Designing an antibody Fv against a YlxR domain-containing protein

The target is a YlxR domain-containing protein from Clostridia: MSQKKSSDNFKKPMRRCIGCMESKPKDELVRIAYYEGDLTVDASGRAKGRGVYLCRNAECMELAQKKNALQRNFKTNFDKETINRIFEELRHVE

The starting heavy chain (HC) and light chain (LC), each numbered sequentially: VH: QVQLQESGPGLVKPSETLSLTCTVSGYSIDIDEEYGWIRQPPGKGLEWIGSIIHVEFTGYNPSLKTRVTISVDTSKNQFSLKLSSVTAADTAVYYCARRGEIEDPYGEPSGNAFDIWGQGTMVTVSS VL: QSALTQPPSASGSPGQSVTISCTGTSSDIGRSYSISWYQQHPGKAPKLMIYEVSKRPSGVPDRFSGSKSGNTASLTVSGLQAEDEADYYCSSRASFLRRVFGGGTKLTVL

Predicted complex (target, then binder):
């Protein structure tokens, strides 16, 4: 980080993890996007649709899955197989 | 309005288990929020004991971890602390607190912090 | 993994500014954005003054401000008033569901 120490005009984009609810720089989080029925782990950040964010650690992933964080945030009742696939994919993201 | 209230014995004998309950009123316990216990020995600073989120996810202060259990009873709208094998060093005011969602001036979610605290209850460990 | 270090005391005259420091590790402070400050008057529960480094909850005057530089977080109280005399604690998230508090600073208004 070579930016100024002050909190002037240039702040890192911040997002809230839907697991632990902590705010972190967007680049420390994984984006999950929902578009036209498709739920996608968005490694590039370019996937269409609404995005939610999650910490890159097992604890936050487990918490988010257990509390149905994707269903709640997207207000959609995804089937179990879809949710399990997404969280399995998330566990392999670096 | 949301309120938290600690309850439990004010005197506990050494080697026994300290057991406290925090009753939440004004709303139902929200599984997205963190509920914690913080203590303060007389004349000393605040010490985080542990927290619980979504009923089953707990974190404990490493110095207390082997002696601490925090649990939630959603049917009673309460969360609890058990601290085993107490000594005089466990004498303190015990606070329960909620680490909740803070709103900015426009009413939008802005972050989380321990924004609601109980009044505290003094627990003395003595023979 | 390590306690947050605050000066044990600070003081200022009415109308002046006082800055209270809170120093920790890179994981506790430098890379943390979940840094908060609590005010505690004698016999009372702590009250949240600052969260997420620099944000104020509703009802906290704007003369209270927070910042962070490197591994040190700071609370600045400007326009010091008698009622600001209290103990002040910083807090951060050390890791998943692990909170730490600083040792506290007694602020005296002269």
């Amino acid at each position: 980080m070579s930016q100024k120490k002050s909190s002037d005009n240039f702040k890192k984009p911040m997002r809230r993890c839907i697991g632990c609810m902590e705010s972190k720089p967007k680049d420390e989080l994984v984006r999950i996007a929902y578009y036209e029925g498709d739920l996608t782990v968005d490694a590039s950040g370019r996937a269409k649709g609404r995005g939610v964010y999650l910490c890159r650690n097992a604890e936050c992933m487990e918490l988010a899955q257990k509390k149905n964080a994707l269903q709640r945030n997207f207000k959609t009742n995804f089937d179990k197989e879809t949710i399990n696939r997404i969280f399995e994919e998330l566990r392999h993201v670096e | 309005q949301v309120q938290l209230q600690e309850s439990g014995p004010g005197l506990v004998k050494p080697s026994e288990t300290l057991s406290l309950t925090c009753t939440v009123s004004g709303y139902s316990i929200d599984i997205d929020e963190e509920y914690g216990w913080i203590r303060q020995p007389p004349g000393k600073g605040l010490e985080w004991i542990g927290s619980i989120i979504h009923v089953e996810f707990t974190g404990y202060n490493p110095s207390l971890k082997t002696r601490v259990t925090i649990s939630v009873d959603t049917s009673k709208n309460q969360f609890s602390l058990k601290l085993s094998s107490v000594t005089a060093a466990d004498t303190a005011v015990y606070y329960c607190a909620r680490r909740g969602e803070i709103e900015d001036p426009y009413g939008e979610p802005s972050g989380n912090a321990f924004d609601i605290w109980g009044q505290g209850t003094m627990v003395t460990v003595s023979s | 993994q390590s306690a947050l270090t605050q000066p044990p005391s600070a003081s200022g005259s009415p109308g002046q500014s006082v800055t209270i420091s809170c120093t920790g590790t890179s994981s506790d402070i430098g890379r943390s954005y979940s840094i908060s400050w609590y005010q505690q008057h004698p016999g009372k529960a702590p009250k949240l003054m600052i969260y997420e480094v620099s944000k104020r909850p509703s009802g906290v005057p704007d003369r209270f401000s927070g910042s962070k530089s490197g591994n040190t977080a700071s609370l600045t109280v400007s326009g010091l008033q008698a009622e600001d005399e209290a103990d002040y604690y910083c807090s951060s998230r050390a890791s998943f569901l692990r909170r730490v508090f600083g040792g506290g600073t007694k602020l005296t208004v002269l």

Every structure and change in binding described here is predicted, not measured.

1. Problem: Would F to Y at HC position 57 improve our starting design? Solution: No, it is a predicted setback. F57 in CDR-H2 packs against the target's helical E62, L63 and K66. Tyrosine keeps this packing and adds a hydrogen bond to E62, so the contacts leave the loss unexplained.

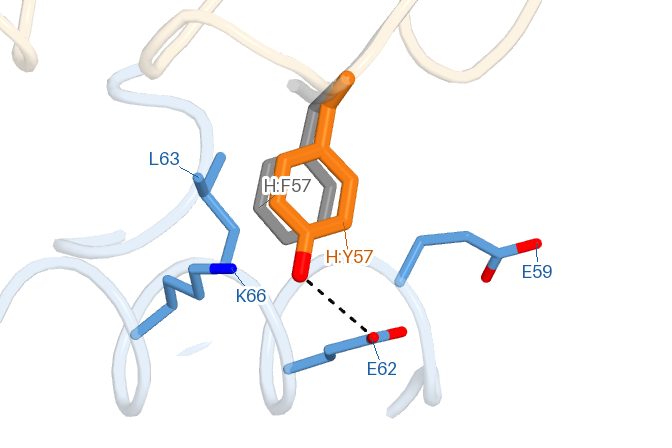
F to Y at HC 57 beside target E62, L63 and K66, with the old side chain gray, the new orange and the target blue. The close-ups each come from a single predicted structure, whose polar contacts are dashed; the description keeps to bonds found in a majority of the models.

2. Problem: Consider S to D at HC position 110 with N to T at 112. Do they raise, lower or preserve binding? Solution: They raise predicted binding, and this candidate becomes the running best. In CDR-H3, position 110 loses a faint touch on target R16, while 112 goes from brushing target R16 and M21 to brushing M21 and E22. HC D32 loses its salt bridge to target K67. None of this explains the gain.

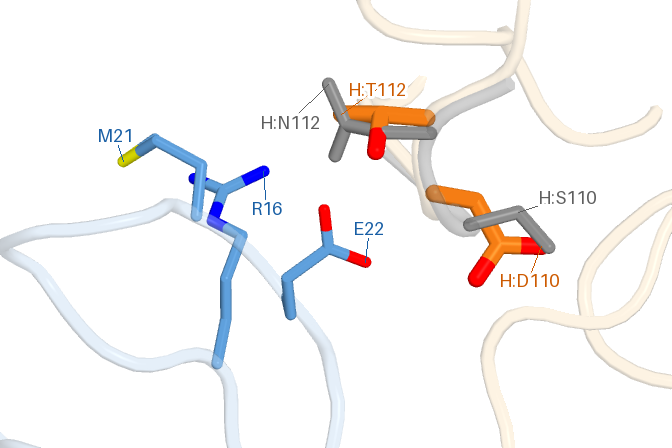
S to D at HC 110 and N to T at 112, near target R16, M21 and E22.

3. Problem: Is F to N at LC position 96, with R to K at 99, bad news for binding? Solution: Yes, predicted binding suffers badly, and no reliable complex emerges. In CDR-L3, F96 covers target C20, E59, C60 and L63, while R99 forms a salt bridge with target E22. Small, polar asparagine is a poor substitute for a ring, and lysine has less reach than arginine. Either could be responsible.

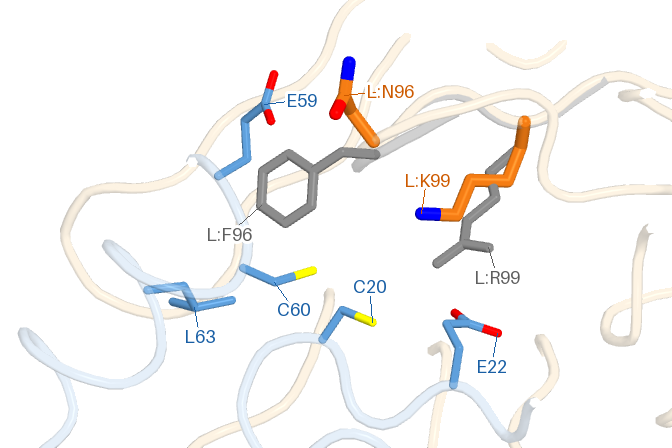
F to N at LC 96 and R to K at 99, on the earlier pose with target C20, E22, C60 and L63.

4. Problem: Suppose we introduce H to R at HC position 54, F to Y at HC 57, S to W at LC 34 and R to I at LC 93. What happens? Solution: Binding would probably weaken sharply, and the pose is uncertain. Arginine replaces H54 beside the target's positive K66 and K67, and bulky tryptophan removes LC S34's hydroxyl, which bonds to target E22. Both are plausible liabilities, but neither is tested alone.

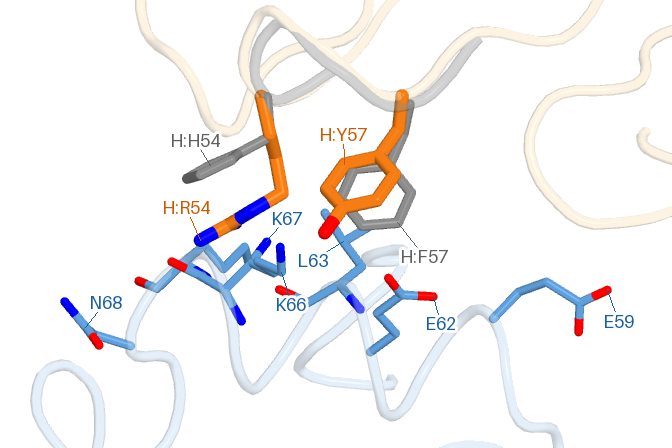
H to R at HC 54 and F to Y at 57, on the earlier pose with target E62, L63, K66 and K67.

5. Problem: With R to I at LC position 99, does the binder become less sticky? Solution: Yes, far less sticky in the model, with no dependable pose. Isoleucine cannot make arginine's salt bridge to target E22. Since this is the only substitution, that charge pair looks like an anchor.

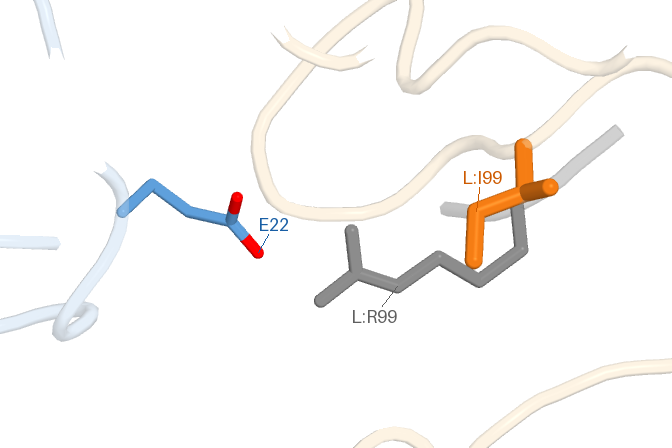
R to I at LC 99 beside target E22.

6. Problem: If I to F at HC position 53 and R to Y at HC 99 were the only differences from the running best, would binding stay the same? Solution: No, it is predicted to fall steeply, leaving the pose unresolved. A ring may crowd the spot where I53 meets target L63, and tyrosine gives up HC R99's salt bridge to target E22.

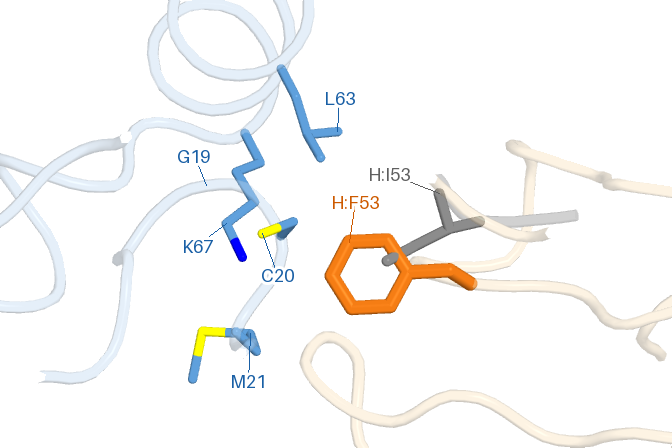
I to F at HC 53 near target C20, L63 and K67.

7. Problem: Would E to R at HC position 101 improve on the running best? Solution: Yes, a predicted improvement, and we carry it forward. This CDR-H3 substitution trades a salt bridge with target R16 for a like charge beside it, but adds packing on target M21. Perhaps arginine's long side chain gains more against methionine than its charge costs.

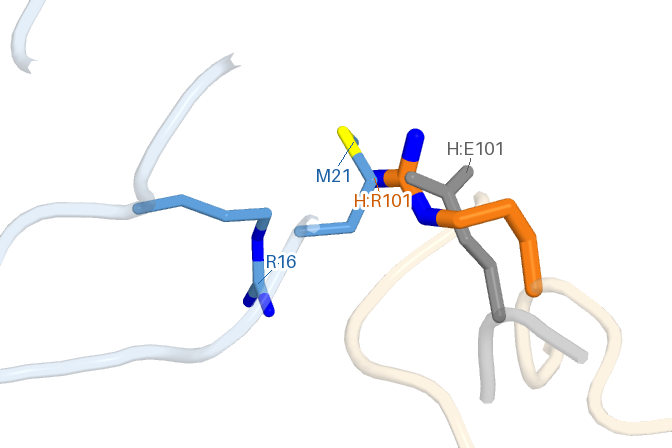
E to R at HC 101 beside target R16 and M21.

8. Problem: Consider D to E at HC position 32, I to T at HC 53, S to M at LC 34 and R to W at LC 93. Where does binding go? Solution: Far lower, by prediction, with no trustworthy pose. The substitutions lengthen the acid paired with target R72, shrink the side chain on target L63, and alter both LC S34 and R93 at target E22. Their effects cannot be separated.

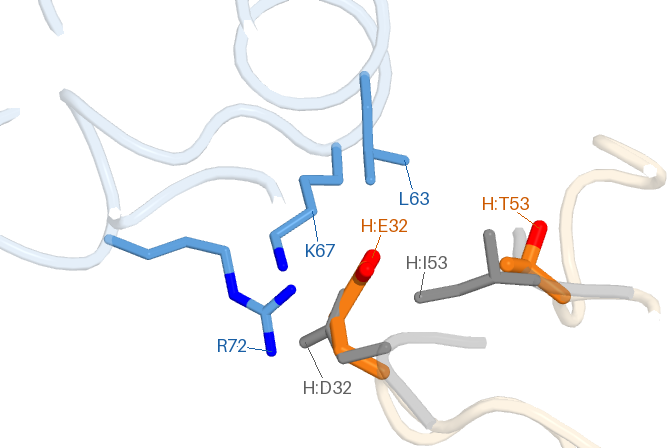
D to E at HC 32 and I to T at 53, on the earlier pose with target L63, K67 and R72.

9. Problem: Take F to N at HC position 57, D to W at HC 110, S to H at LC 34 and R to H at LC 99. Bad news? Solution: Yes, predicted binding drops heavily and the pose moves. HC N57 only grazes target L63 and K66, and LC H99 loses hold of target E22. HC W110 exchanges the salt bridge that D110 now makes with target R16 for a backbone hydrogen bond to target S23, which LC H34 also reaches. The new contacts apparently cannot compensate.

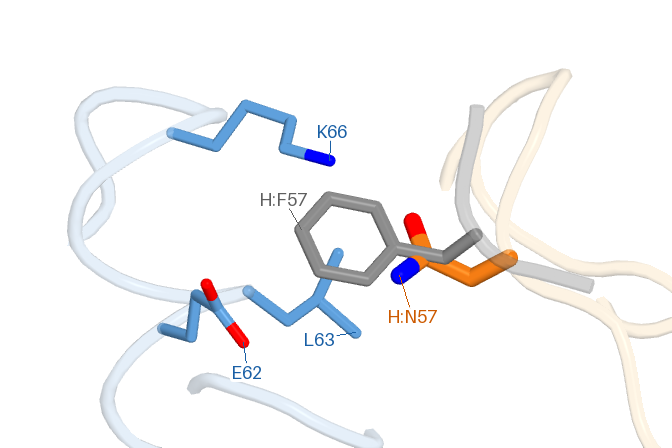
F to N at HC 57 beside target E62, L63 and K66.

10. Problem: Suppose we introduce D to E at HC position 110 and G to R at 111. What follows? Solution: Binding would probably weaken. HC R111 packs on target M21, but the pose shifts, and the longer acid at 110 merely brushes target S2 and R16. Losing the salt bridge to R16, or glycine's flexibility, may outweigh the added packing.

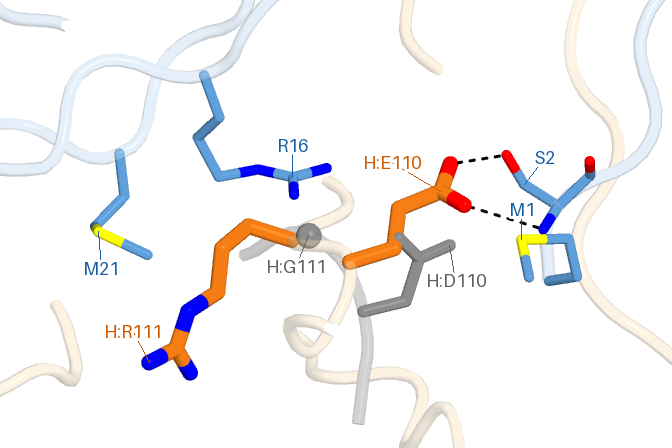
D to E at HC 110 and G to R at 111, near target S2, R16 and M21.

11. Problem: With I to P at HC position 31, is the binder less sticky? Solution: No, it is modelled as stickier and becomes the running best. Isoleucine has no lasting contact, whereas proline rests against target K67 and R72. HC D30 gains a salt bridge to target R72 and HC D32 packs on target M21, though HC H54 leaves target L63. Proline's rigid ring may hold CDR-H1 in a useful shape.

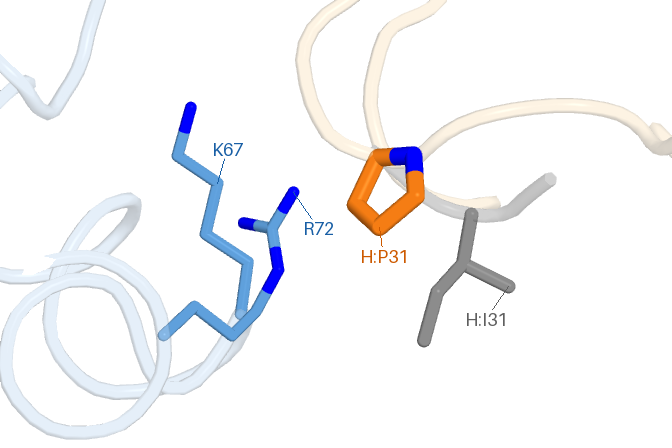
I to P at HC 31 beside target K67 and R72.

12. Problem: If R to I at HC position 99 were the only difference, would binding stay the same? Solution: No, it is expected to decrease. This CDR-H3 position loses its salt bridge to target E22, but LC R93 forms one and HC T112 adds a hydrogen bond there. That backup may explain why the loss is milder than at LC 99.

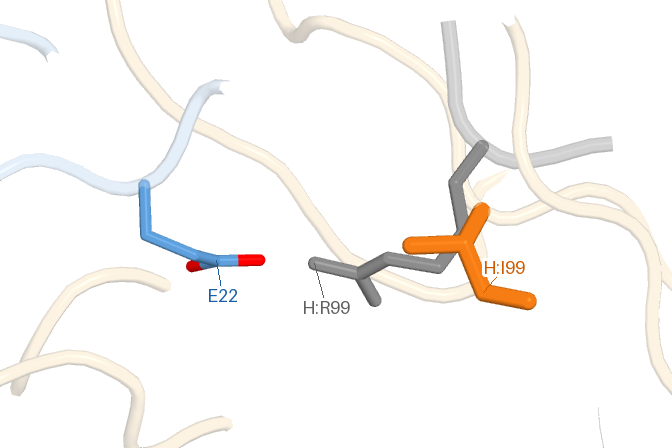
R to I at HC 99 beside target E22.

13. Problem: Would H to E at HC position 54, I to V at HC 102, E to L at HC 103 and R to K at LC 93 improve on the running best? Solution: Yes, a predicted improvement, and all four are kept. HC 54 gives up its contacts with target K66 and K67, while HC 102 and 103 have no steady contact before or after. LC K93, like arginine, packs on target E22 near the like charge of K24. The contacts offer no clear cause, and no single substitution earns the credit.

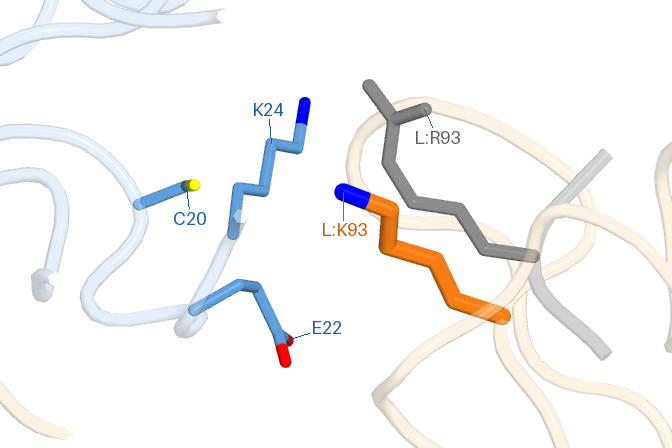
R to K at LC 93 near target E22 and K24.

14. Problem: Consider F to Y at LC position 96. Does it raise, lower or preserve binding? Solution: It lowers predicted binding greatly. Phenylalanine packs on target E59, C60 and L63, but tyrosine keeps only E59. The added hydroxyl seems to fit poorly in this largely nonpolar patch.

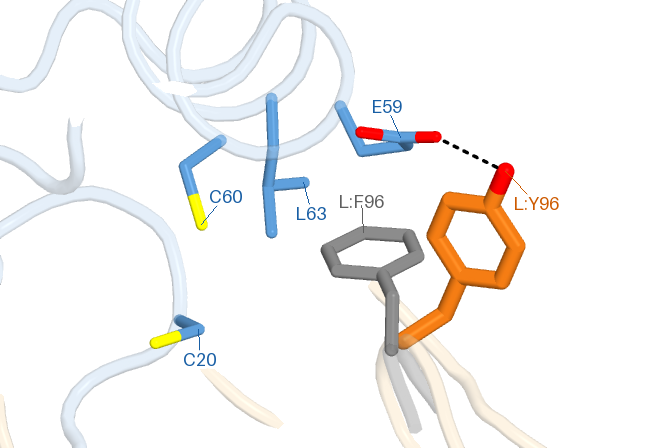
F to Y at LC 96 beside target E59, C60 and L63.

15. Problem: Take R to P at HC position 99 with three LC substitutions, G to S at 30, K to S at 93 and F to V at 96. Bad news? Solution: Yes, computed binding suffers severely, and no pose is convincing. Two positive side chains at target E22 disappear, and valine probably cannot span target E59, C60 and L63 as the ring does.

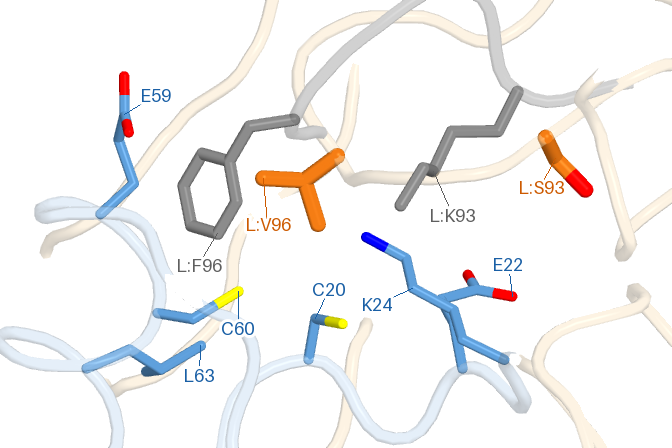
F to V at LC 96 and K to S at 93, on the earlier pose with target E22, E59, C60 and L63.

16. Problem: Suppose we introduce P to F at HC position 31, R to D at HC 101, Y to Q at LC 33 and S to D at LC 34. What happens? Solution: Binding would likely weaken greatly, with the pose left in doubt. Two favorable HC substitutions are overwritten, CDR-L1 loses the ring lying on target M14, K24 and P25, and LC D34 would put an acid beside target E22. Any of these could contribute.

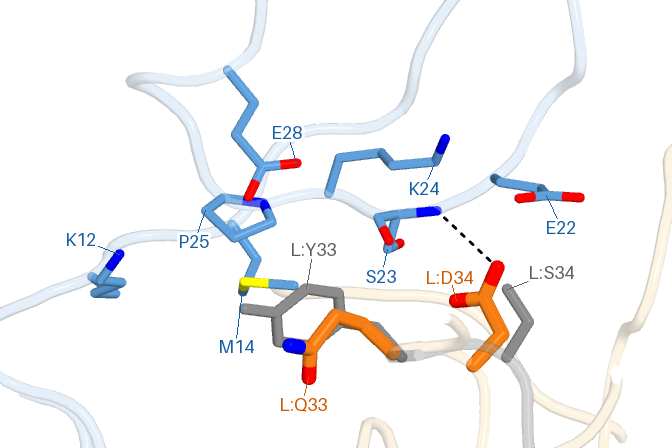
Y to Q at LC 33 and S to D at 34, near target M14, E22, K24 and P25.

17. Problem: With P to D at HC position 31, is the binder less sticky? Solution: Yes, much less in the model. An acid might seem suited to target K67 and R72, yet it holds neither. The pose shifts, HC D32 leaves target M21, and LC E52 loses its hydrogen bond to target S23. Shape appears to matter more than charge here.

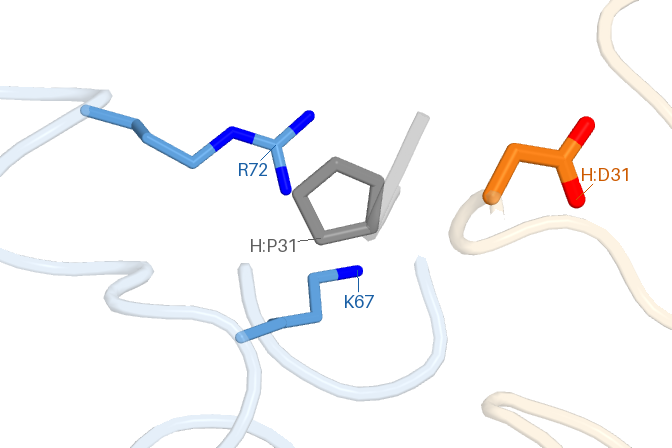
P to D at HC 31 beside target K67 and R72.

18. Problem: If D to N at HC position 32 were the only difference, would binding stay the same? Solution: No, a large decrease is predicted. Aspartate packs on target M21 and forms salt bridges with K67 and R72, while asparagine manages just a hydrogen bond to K67. Their shapes are similar, which points to charge as the reason.

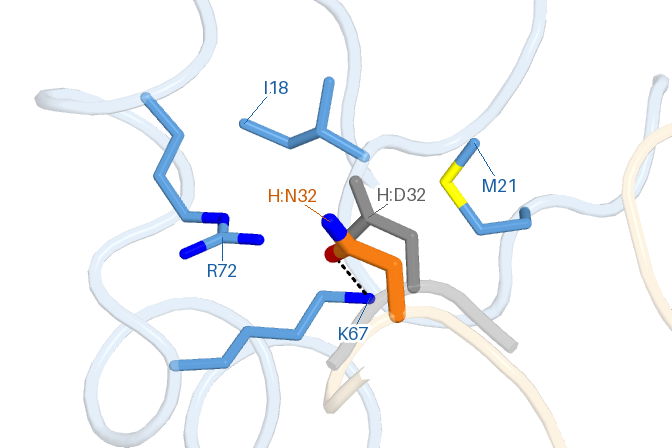
D to N at HC 32 near target M21, K67 and R72.

The best design overall is candidate 13, which also inherits the substitutions of candidates 2, 7 and 11. It has a confidently modelled interface and is predicted to bind far better than the start: VH: QVQLQESGPGLVKPSETLSLTCTVSGYSIDPDEEYGWIRQPPGKGLEWIGSIIEVEFTGYNPSLKTRVTISVDTSKNQFSLKLSSVTAADTAVYYCARRGRVLDPYGEPDGTAFDIWGQGTMVTVSS VL: QSALTQPPSASGSPGQSVTISCTGTSSDIGRSYSISWYQQHPGKAPKLMIYEVSKRPSGVPDRFSGSKSGNTASLTVSGLQAEDEADYYCSSKASFLRRVFGGGTKLTVL

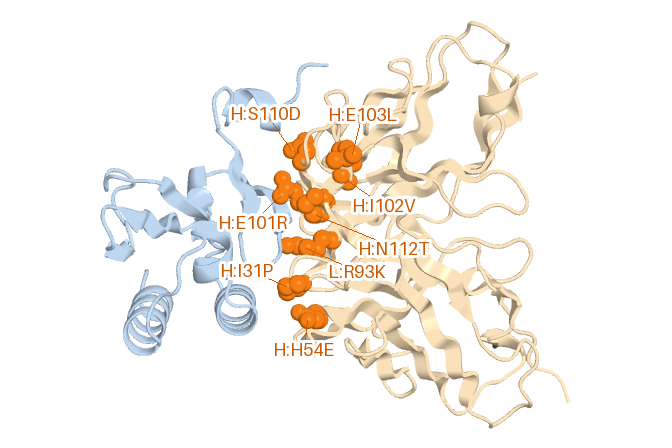
The final complex, with the target pale blue, the binder pale orange and substituted side chains as orange spheres.

The predictions favor a binder that surrounds target E22 with arginines at LC 99 and HC 99, supported by a hydrogen bond from LC S34. On the target's helical surface, they favor phenylalanines at LC 96 and HC 57, which share L63 with HC I53. At target K67 and R72, they favor rigid HC P31 beside negatively charged D32. HC R101 packs on target R16, and the best design retains LC Y33 against target M14, K24 and P25 and LC E52 at target S23.

The predictions argue against adding a hydroxyl to either phenylalanine, removing the charge from either R99 or from HC D32, or replacing HC P31 with aspartate. They also caution that an extra hydrogen bond or a promising charge match need not improve a design.